Reading a nanobody interface on translation initiation factor 2 subunit beta

The surface this nanobody covers combines a strand near the start of the target chain, part of a helix, and cysteine-bearing loops near the chain's end. The target is translation initiation factor 2 subunit beta from Candidatus Lokiarchaeota, possibly just one domain of it. All structures and binding effects here are computed predictions, not measurements.

Target sequence: MSEEEYTKLLDRAFEKIPEGFHETDRWKIPTARLEFEGKNTLIVNFKEIIENLKRDDKHFIKFILQEVGTAGGIKGNKAILKGKQKLSTIDRLIKNYCEKFVICETCLKPDTVIIKEGRSHLLVCHACGTRHPVKL

Starting nanobody: EVQLVESGGGLVQAGGSLRLSCAASGFTSSENAMTWYRQAPGKEREWVAAISSGGRTNYADSVKGRFTISRDNSKNTVYLQMNSLKPEDTAVYYCNVAILVSERELGSYWGQGTQVTVSS

Predicted structure:
Amino acid sequence: MSEEEYTKLLDRAFEKIPEGFHETDRWKIPTARLEFEGKNTLIVNFKEIIENLKRDDKHFIKFILQEVGTAGGIKGNKAILKGKQKLSTIDRLIKNYCEKFVICETCLKPDTVIIKEGRSHLLVCHACGTRHPVKL
Amino acid sequence: EVQLVESGGGLVQAGGSLRLSCAASGFTSSENAMTWYRQAPGKEREWVAAISSGGRTNYADSVKGRFTISRDNSKNTVYLQMNSLKPEDTAVYYCNVAILVSERELGSYWGQGTQVTVSS
Repeated sequence: MSEEEYTKLLDRAFEKIPEGFHETDRWKIPTARLEFEGKNTLIVNFKEIIENLKRDDKHFIKFILQEVGTAGGIKGNKAILKGKQKLSTIDRLIKNYCEKFVICETCLKPDTVIIKEGRSHLLVCHACGTRHPVKL
Repeated sequence: EVQLVESGGGLVQAGGSLRLSCAASGFTSSENAMTWYRQAPGKEREWVAAISSGGRTNYADSVKGRFTISRDNSKNTVYLQMNSLKPEDTAVYYCNVAILVSERELGSYWGQGTQVTVSS
């Protein structure tokens, strides 16, 4: 049995999940991983968080900085915040951001985008069509 | 255990009507938004209609005016009344709910689907 034949047999075994069974989707609000650099706090998985949320990195970090009440910004794949910040604080703010700007109030699904309509912004849910005004 | 069971699908001629049912168990459907989706062979699943916990309804443009979503709280059941059916409505129809399973985790639950076939 060749290596290619063996690999194909394994792939067929994993194809046994029946089409037509519903998928159970789980979506987790991401958590931060923090490191400290002098008197500063780094969110070292910042890019991963942004990729999970599918949101603008500048908007997200602006929200975090404003809620903490500190200065900082984006540093490569990381974010930097002045001061030593608690993980529990940062994780709570990530959850708050998701509730305001990611999760649809109507159907609870995170399949949303923010669009600009005139001077206003809308959270648009692609899972149920709800359009909800948001303040950036 | 959260379960959704769709029924009421079948074969119907264009212009006809069908009523789909989604029986819910393991949660109170009136406290959650309930959504209908459909998936035709070889295509991505698309949303069709939604009813919020407060009873507000929303519809995809392709079905607006022809389909009506409704709820019977005494039976923990959501319905999709489909009128003026077109061959393009042929699909497996799925019921769905999203529920908080923890403070940081959302679960999305689907039924097994019911086939709707609209012949020309």

Numbering runs sequentially along each chain, without an antibody scheme. Each step changes the binder and compares the variant with the reference, the best design so far.

Step 1 makes L100E and S108N in the binder's CDR3 loop. Leu100 grazes target Leu108, while Ser108 forms a backbone hydrogen bond with target Asp25. How is this variant predicted to bind?

Result: About as the reference does, so neither change is kept. In a shifted pose, Glu100 finds no steady partner, while Asn108 keeps the backbone bond and adds packing and a hydrogen bond to target Phe21. Extra contacts need not bring a net gain.

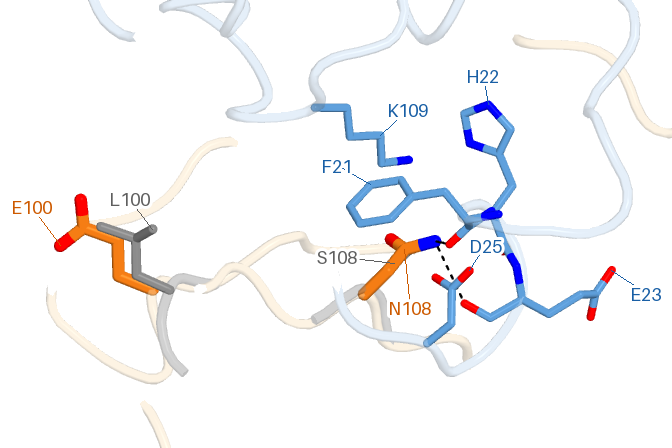
S108N and L100E near target Phe21 and Asp25, with the old binder laid onto the new pose, old side chains gray, new ones orange and target residues blue. Throughout, dashed lines are the polar contacts of just the one model drawn; the text follows the consensus of the predictions, so the two can differ.

Step 2 makes E105W in CDR3. Binder Glu105 lies against target Arg26 and Lys28, forming a salt bridge with the arginine. Might this make a weaker binder?

Result: Yes, weaker in the prediction, and the change is dropped. Tryptophan packs against target Arg26, Trp27 and Lys28 but cannot form the salt bridge. This positively charged patch probably prefers an acid to a larger contact surface.

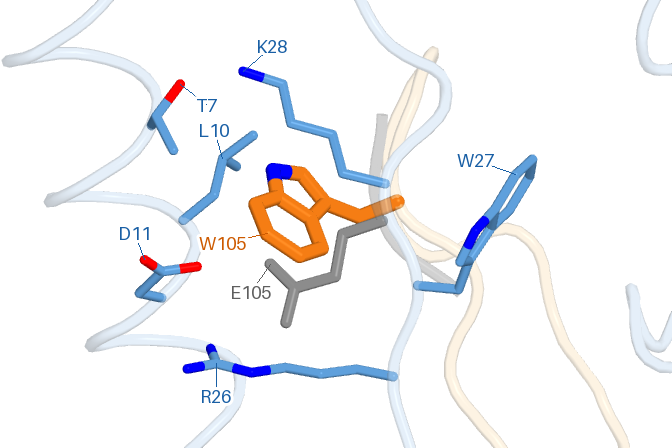
E105W beside target Arg26, Trp27 and Lys28, with the old binder laid onto the new pose.

Step 3 makes S52P and N58F in CDR2. Ser52 brushes target Thr106, and Asn58 hydrogen-bonds to the backbone of target Cys128 and Gly129. Is the pair predicted to strengthen or weaken binding?

Result: Predicted to weaken it, so the reference stays. Both new residues pack on target Thr106, but the pose moves and contacts elsewhere disappear. Phenylalanine cannot replace asparagine's hydrogen bonds, a plausible cost, though the proline may contribute too.

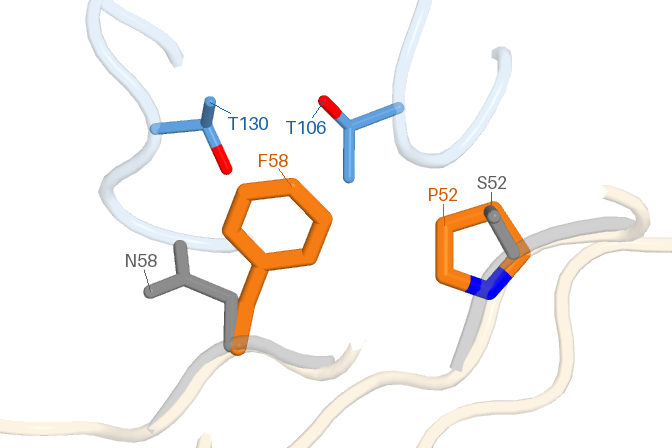
N58F and S52P near target Thr106 and Thr130, with the old binder laid onto the new pose.

Step 4 makes V101Q and L106N in CDR3. Val101 rests on target Arg26. Leu106 pairs its backbone with target Trp27 and nestles against that residue, Ile103 and Leu108. Keep or toss?

Result: Toss; predicted binding worsens greatly, and no reliable pose emerges. A polar amide probably suits the hydrophobic pocket around binder position 106 poorly, but its effect cannot be separated from that of V101Q.

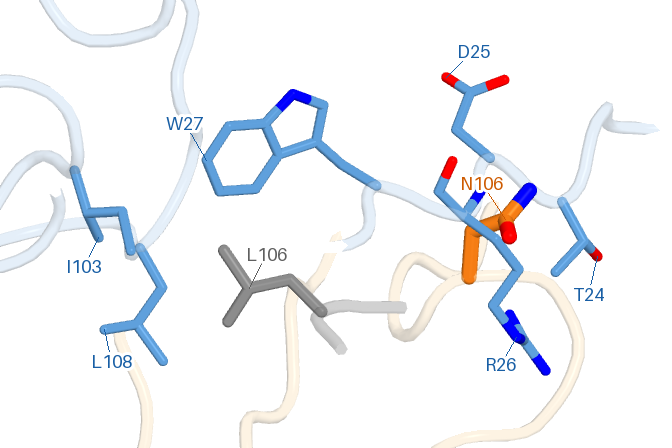
L106N near target Trp27, Ile103 and Leu108, with the variant laid onto the earlier design's pose.

Step 5 makes A98W and L106V in CDR3. Ala98 touches target Leu108 and Lys109, and Leu106 occupies the pocket by target Trp27. Does the variant retain less predicted affinity?

Result: Yes, far less, and it is discarded. Its position on the target is uncertain. Tryptophan may crowd the target loop, the shorter valine may underfill the pocket, or both.

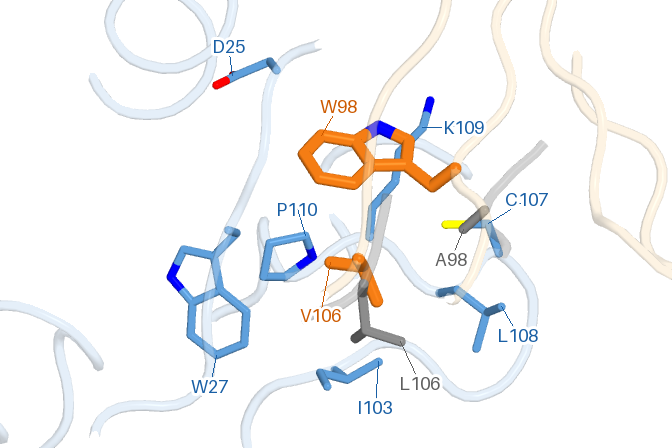
L106V and A98W near target Trp27, Ile103, Leu108 and Lys109.

Step 6 makes L106D and Y109N in CDR3. Leu106 sits in the same pocket, while Tyr109 leans on target Thr24. How does modelled binding compare with the reference?

Result: It is much weaker, again without a dependable pose, and both changes are dropped. Burying a charge among hydrophobic side chains is usually costly, making aspartate the likelier culprit, although neither change is tested alone.

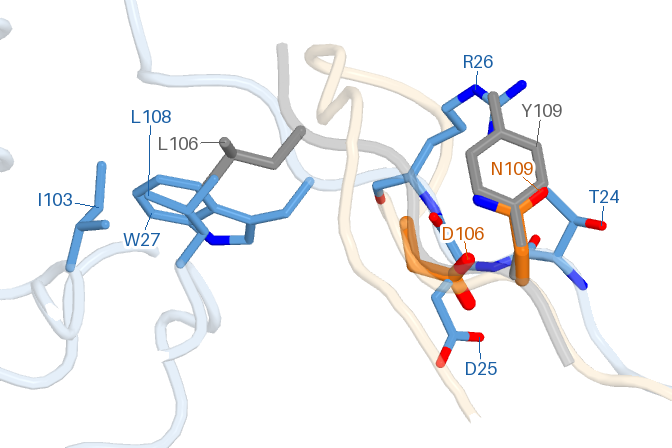
L106D and Y109N near target Thr24, Trp27 and Ile103, with the variant laid onto the earlier design's pose.

Step 7 makes R104W in CDR3. Arg104 pairs its backbone with target Ile29, hydrogen-bonds to the backbone of Pro30 and Asp91, and lies along Ile29, Thr31, Asp91 and Lys95. Would this weaken binding?

Result: Yes, the variant is predicted to be weaker, so arginine stays. Tryptophan preserves the backbone pairing and much of the packing, but the other hydrogen bonds vanish and the pose shifts. A broad, rigid ring may fit awkwardly between the target's loop and helix.

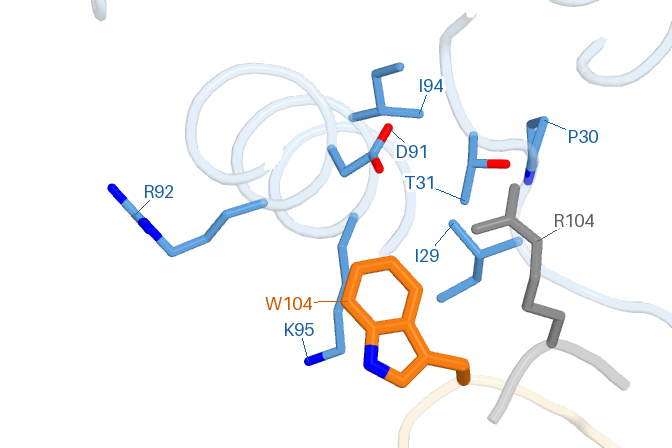
R104W beside target Ile29, Asp91 and Lys95.

Step 8 makes A98M and G107L in CDR3. Ala98 contacts target Leu108 and Lys109, while Gly107 only skims target Asp25 and Arg26. Should we expect stronger or weaker binding?

Result: Predicted binding strengthens, and this variant becomes the reference. Met98 keeps alanine's partners, and Leu107 packs on target Arg26. As the pose adjusts, binder Arg56 gains a salt bridge to target Glu105, though binder Leu106 loses its packing on Trp27. The larger side chains may fill spare room, but neither can be credited separately.

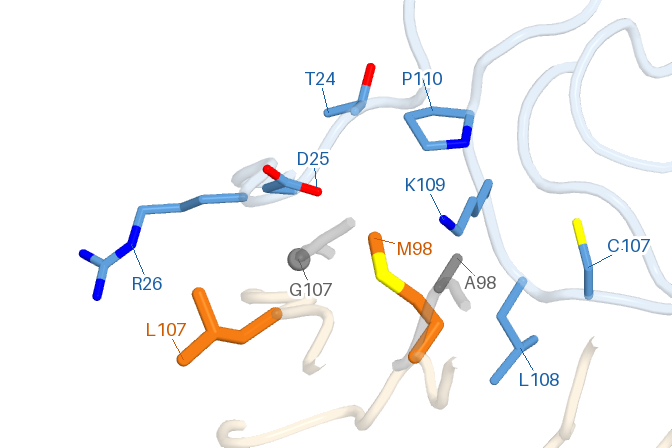
A98M and G107L near target Arg26, Leu108 and Lys109.

Step 9 makes L106F in CDR3. In the present reference, Leu106 still pairs its backbone with target Trp27, but its packing is limited to target Ile103. Keep or toss?

Result: Keep; predicted binding improves, giving a new reference. Phenylalanine retains the backbone bond and reaches target Trp27, Ile29, Ile103 and Leu108. Since this change comes alone, the gain belongs to it, probably because the ring fills the hydrophobic pocket more completely.

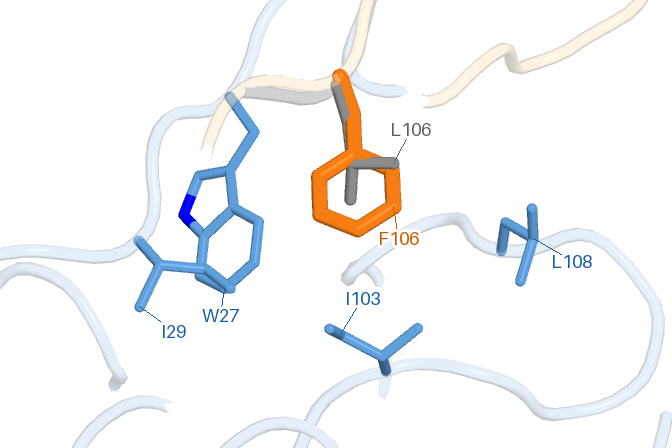
L106F among target Trp27, Ile29, Ile103 and Leu108.

Step 10 makes E31S in CDR1 and Y109K in CDR3. Neither Glu31 nor Tyr109 now has a steady contact with the target. Does the variant hold less predicted affinity?

Result: No, it holds more and becomes the reference. Ser31 grazes target Leu108, and binder Lys109 brushes target His22, Glu23 and Thr24. The pose shifts, bringing binder Ala33 onto target Leu108 and Ala50 onto Cys128, while binder Leu107 leaves Arg26. Such light contacts from the new residues do not clearly explain the gain.

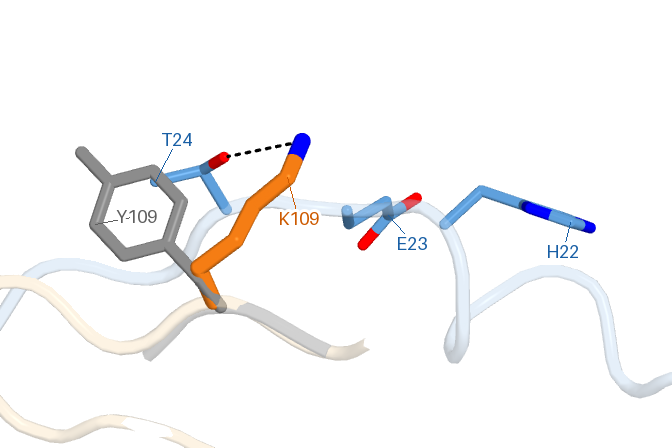
Y109K near target His22, Glu23 and Thr24, with the old binder laid onto the new pose.

Step 11 makes R104L in CDR3. Arg104 hydrogen-bonds to the backbone of target Ile29, Pro30 and Asp91, and packs against Ile29, Thr31 and Asp91. How is this variant expected to bind?

Result: About as well as the reference in the prediction, so the reference stays. Leucine keeps the backbone pairing with target Ile29 and packs on Lys28, Ile29 and Lys95. Arginine's side-chain hydrogen bonds thus seem replaceable, and tryptophan's earlier trouble may lie more in its shape.

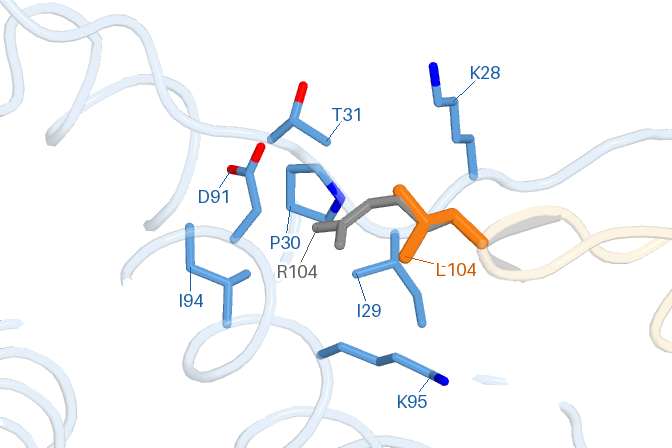
R104L beside target Lys28, Ile29 and Lys95.

Step 12 makes N58A in CDR2 and L107A in CDR3. Asn58 bonds to the backbone of target Cys128 and Gly129, and Leu107 now rests on target Thr24. Might the pair make a weaker binder?

Result: Yes, a much weaker one by prediction, and it is set aside. Ala58 merely grazes target Cys128 and Thr130, as Ala107 does Asp25 and Arg26. Losing hydrogen bonds and packing together likely explains the drop, in unknown shares.

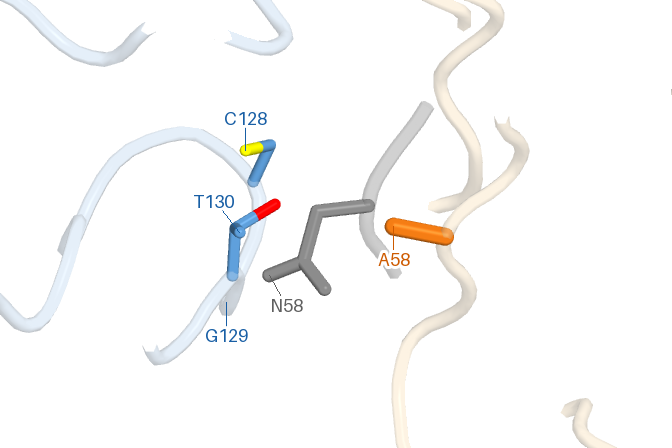
N58A near target Cys128, Gly129 and Thr130.

Step 13 makes A33L in CDR1. Ala33 sits against target Cys107 and Leu108. Is the change predicted to strengthen or weaken binding?

Result: Predicted to weaken it sharply, so alanine stays. No trustworthy pose is found. The binder probably approaches this target loop too closely to accommodate leucine comfortably.

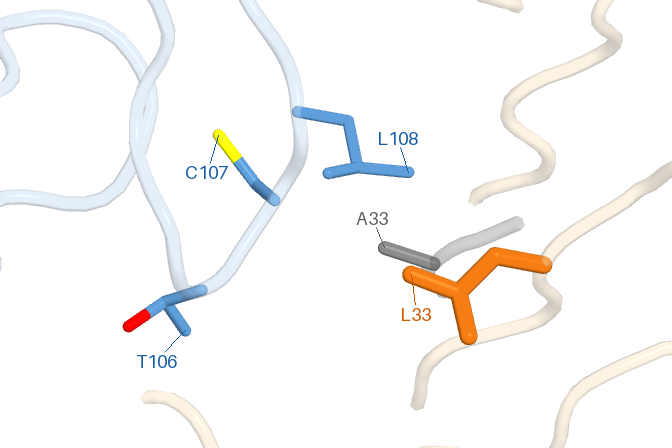
A33L beside target Thr106, Cys107 and Leu108.

Step 14 makes S108G in CDR3. Binder Ser108 meets the target through its backbone hydrogen bond with Asp25. Keep or toss?

Result: Toss; predicted binding falls steeply. The backbone bond survives, but the pose moves, and binder Ala33 and Arg56 lose packing on the target's 105 to 108 stretch. Glycine's flexibility may unsettle CDR3, which would fit the tolerance of asparagine here in step 1.

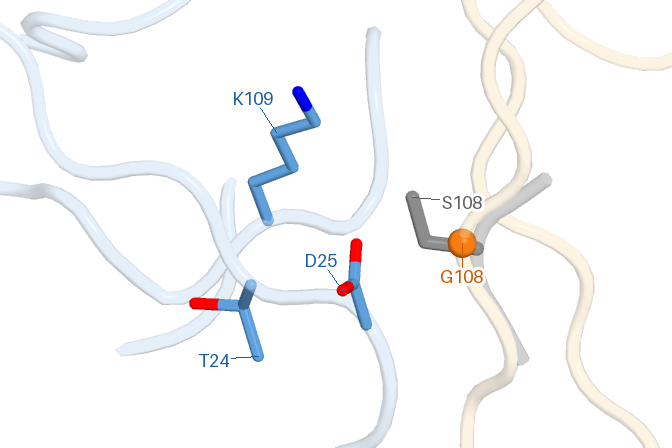
S108G near target Thr24, Asp25 and Lys109.

Step 15 makes A33M in CDR1 and R104G in CDR3. Ala33 touches target Cys107 and Leu108, while Arg104 spans target Ile29 to Thr31 and Asp91. Does the variant retain less predicted affinity?

Result: Yes, far less, and it is not kept. The complex cannot be modelled with confidence. Methionine may crowd the loop as leucine seems to, while glycine removes side-chain packing; either could be responsible.

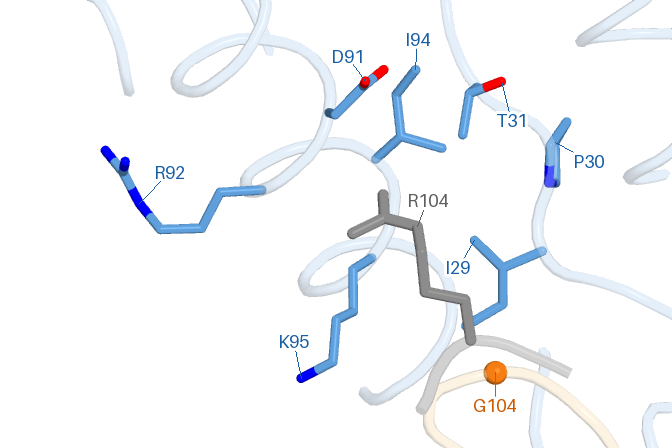
R104G near target Ile29, Thr31 and Asp91.

Step 16 makes A33L in CDR1 and R56N in CDR2. Ala33 lies against target Cys107 and Leu108. Arg56 packs on target Glu105 and Thr106, forming a salt bridge with the glutamate. How does predicted binding compare?

Result: It is far weaker, and the reference stands. Leu33 keeps alanine's partners in a shifted pose, but Asn56 has no steady contact, and binder Tyr37 loses its hydrogen bonds to target Lys109 and Ala127. Leucine alone already has a large effect, so the cost of losing the salt bridge is unclear.

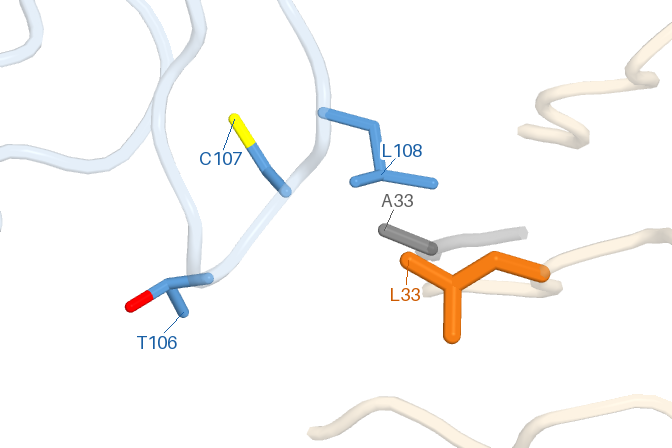
A33L against target Thr106, Cys107 and Leu108.

The best design overall comes from step 10 and carries E31S, A98M, L106F, G107L and Y109K. It is predicted to bind far better than the start, with a confidently modelled interface.

Final nanobody: EVQLVESGGGLVQAGGSLRLSCAASGFTSSSNAMTWYRQAPGKEREWVAAISSGGRTNYADSVKGRFTISRDNSKNTVYLQMNSLKPEDTAVYYCNVMILVSEREFLSKWGQGTQVTVSS

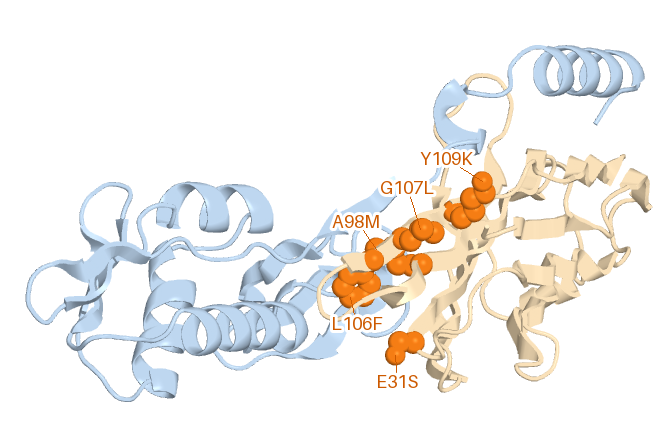
The whole final complex, with the target pale blue, the binder pale orange and side chains that differ from the start as orange spheres.

The predictions favor a CDR3 whose backbone pairs with target Asp25, Trp27 and Ile29 through binder positions 108, 106 and 104. Position 106 does best with phenylalanine against target Trp27, Ile29 and Ile103, position 105 with an acid facing Arg26, and position 104 with arginine or leucine. Methionine at 98 and leucine at 107 are favored as a pair, as are serine at 31 and lysine at 109.

At the target's cysteine-bearing loops, the predictions favor a small residue at binder position 33. The best design also keeps Asn58, Tyr37 and Asn96 for hydrogen bonds and Arg56 opposite target Glu105, though their separate contributions are untested.

The predictions argue against bulk at binder position 33, tryptophan at 104 or 105, and glycine at 108. Smaller or polar residues at 106 and replacements for Asn58 also look unfavorable, with less certainty because they always come with another change.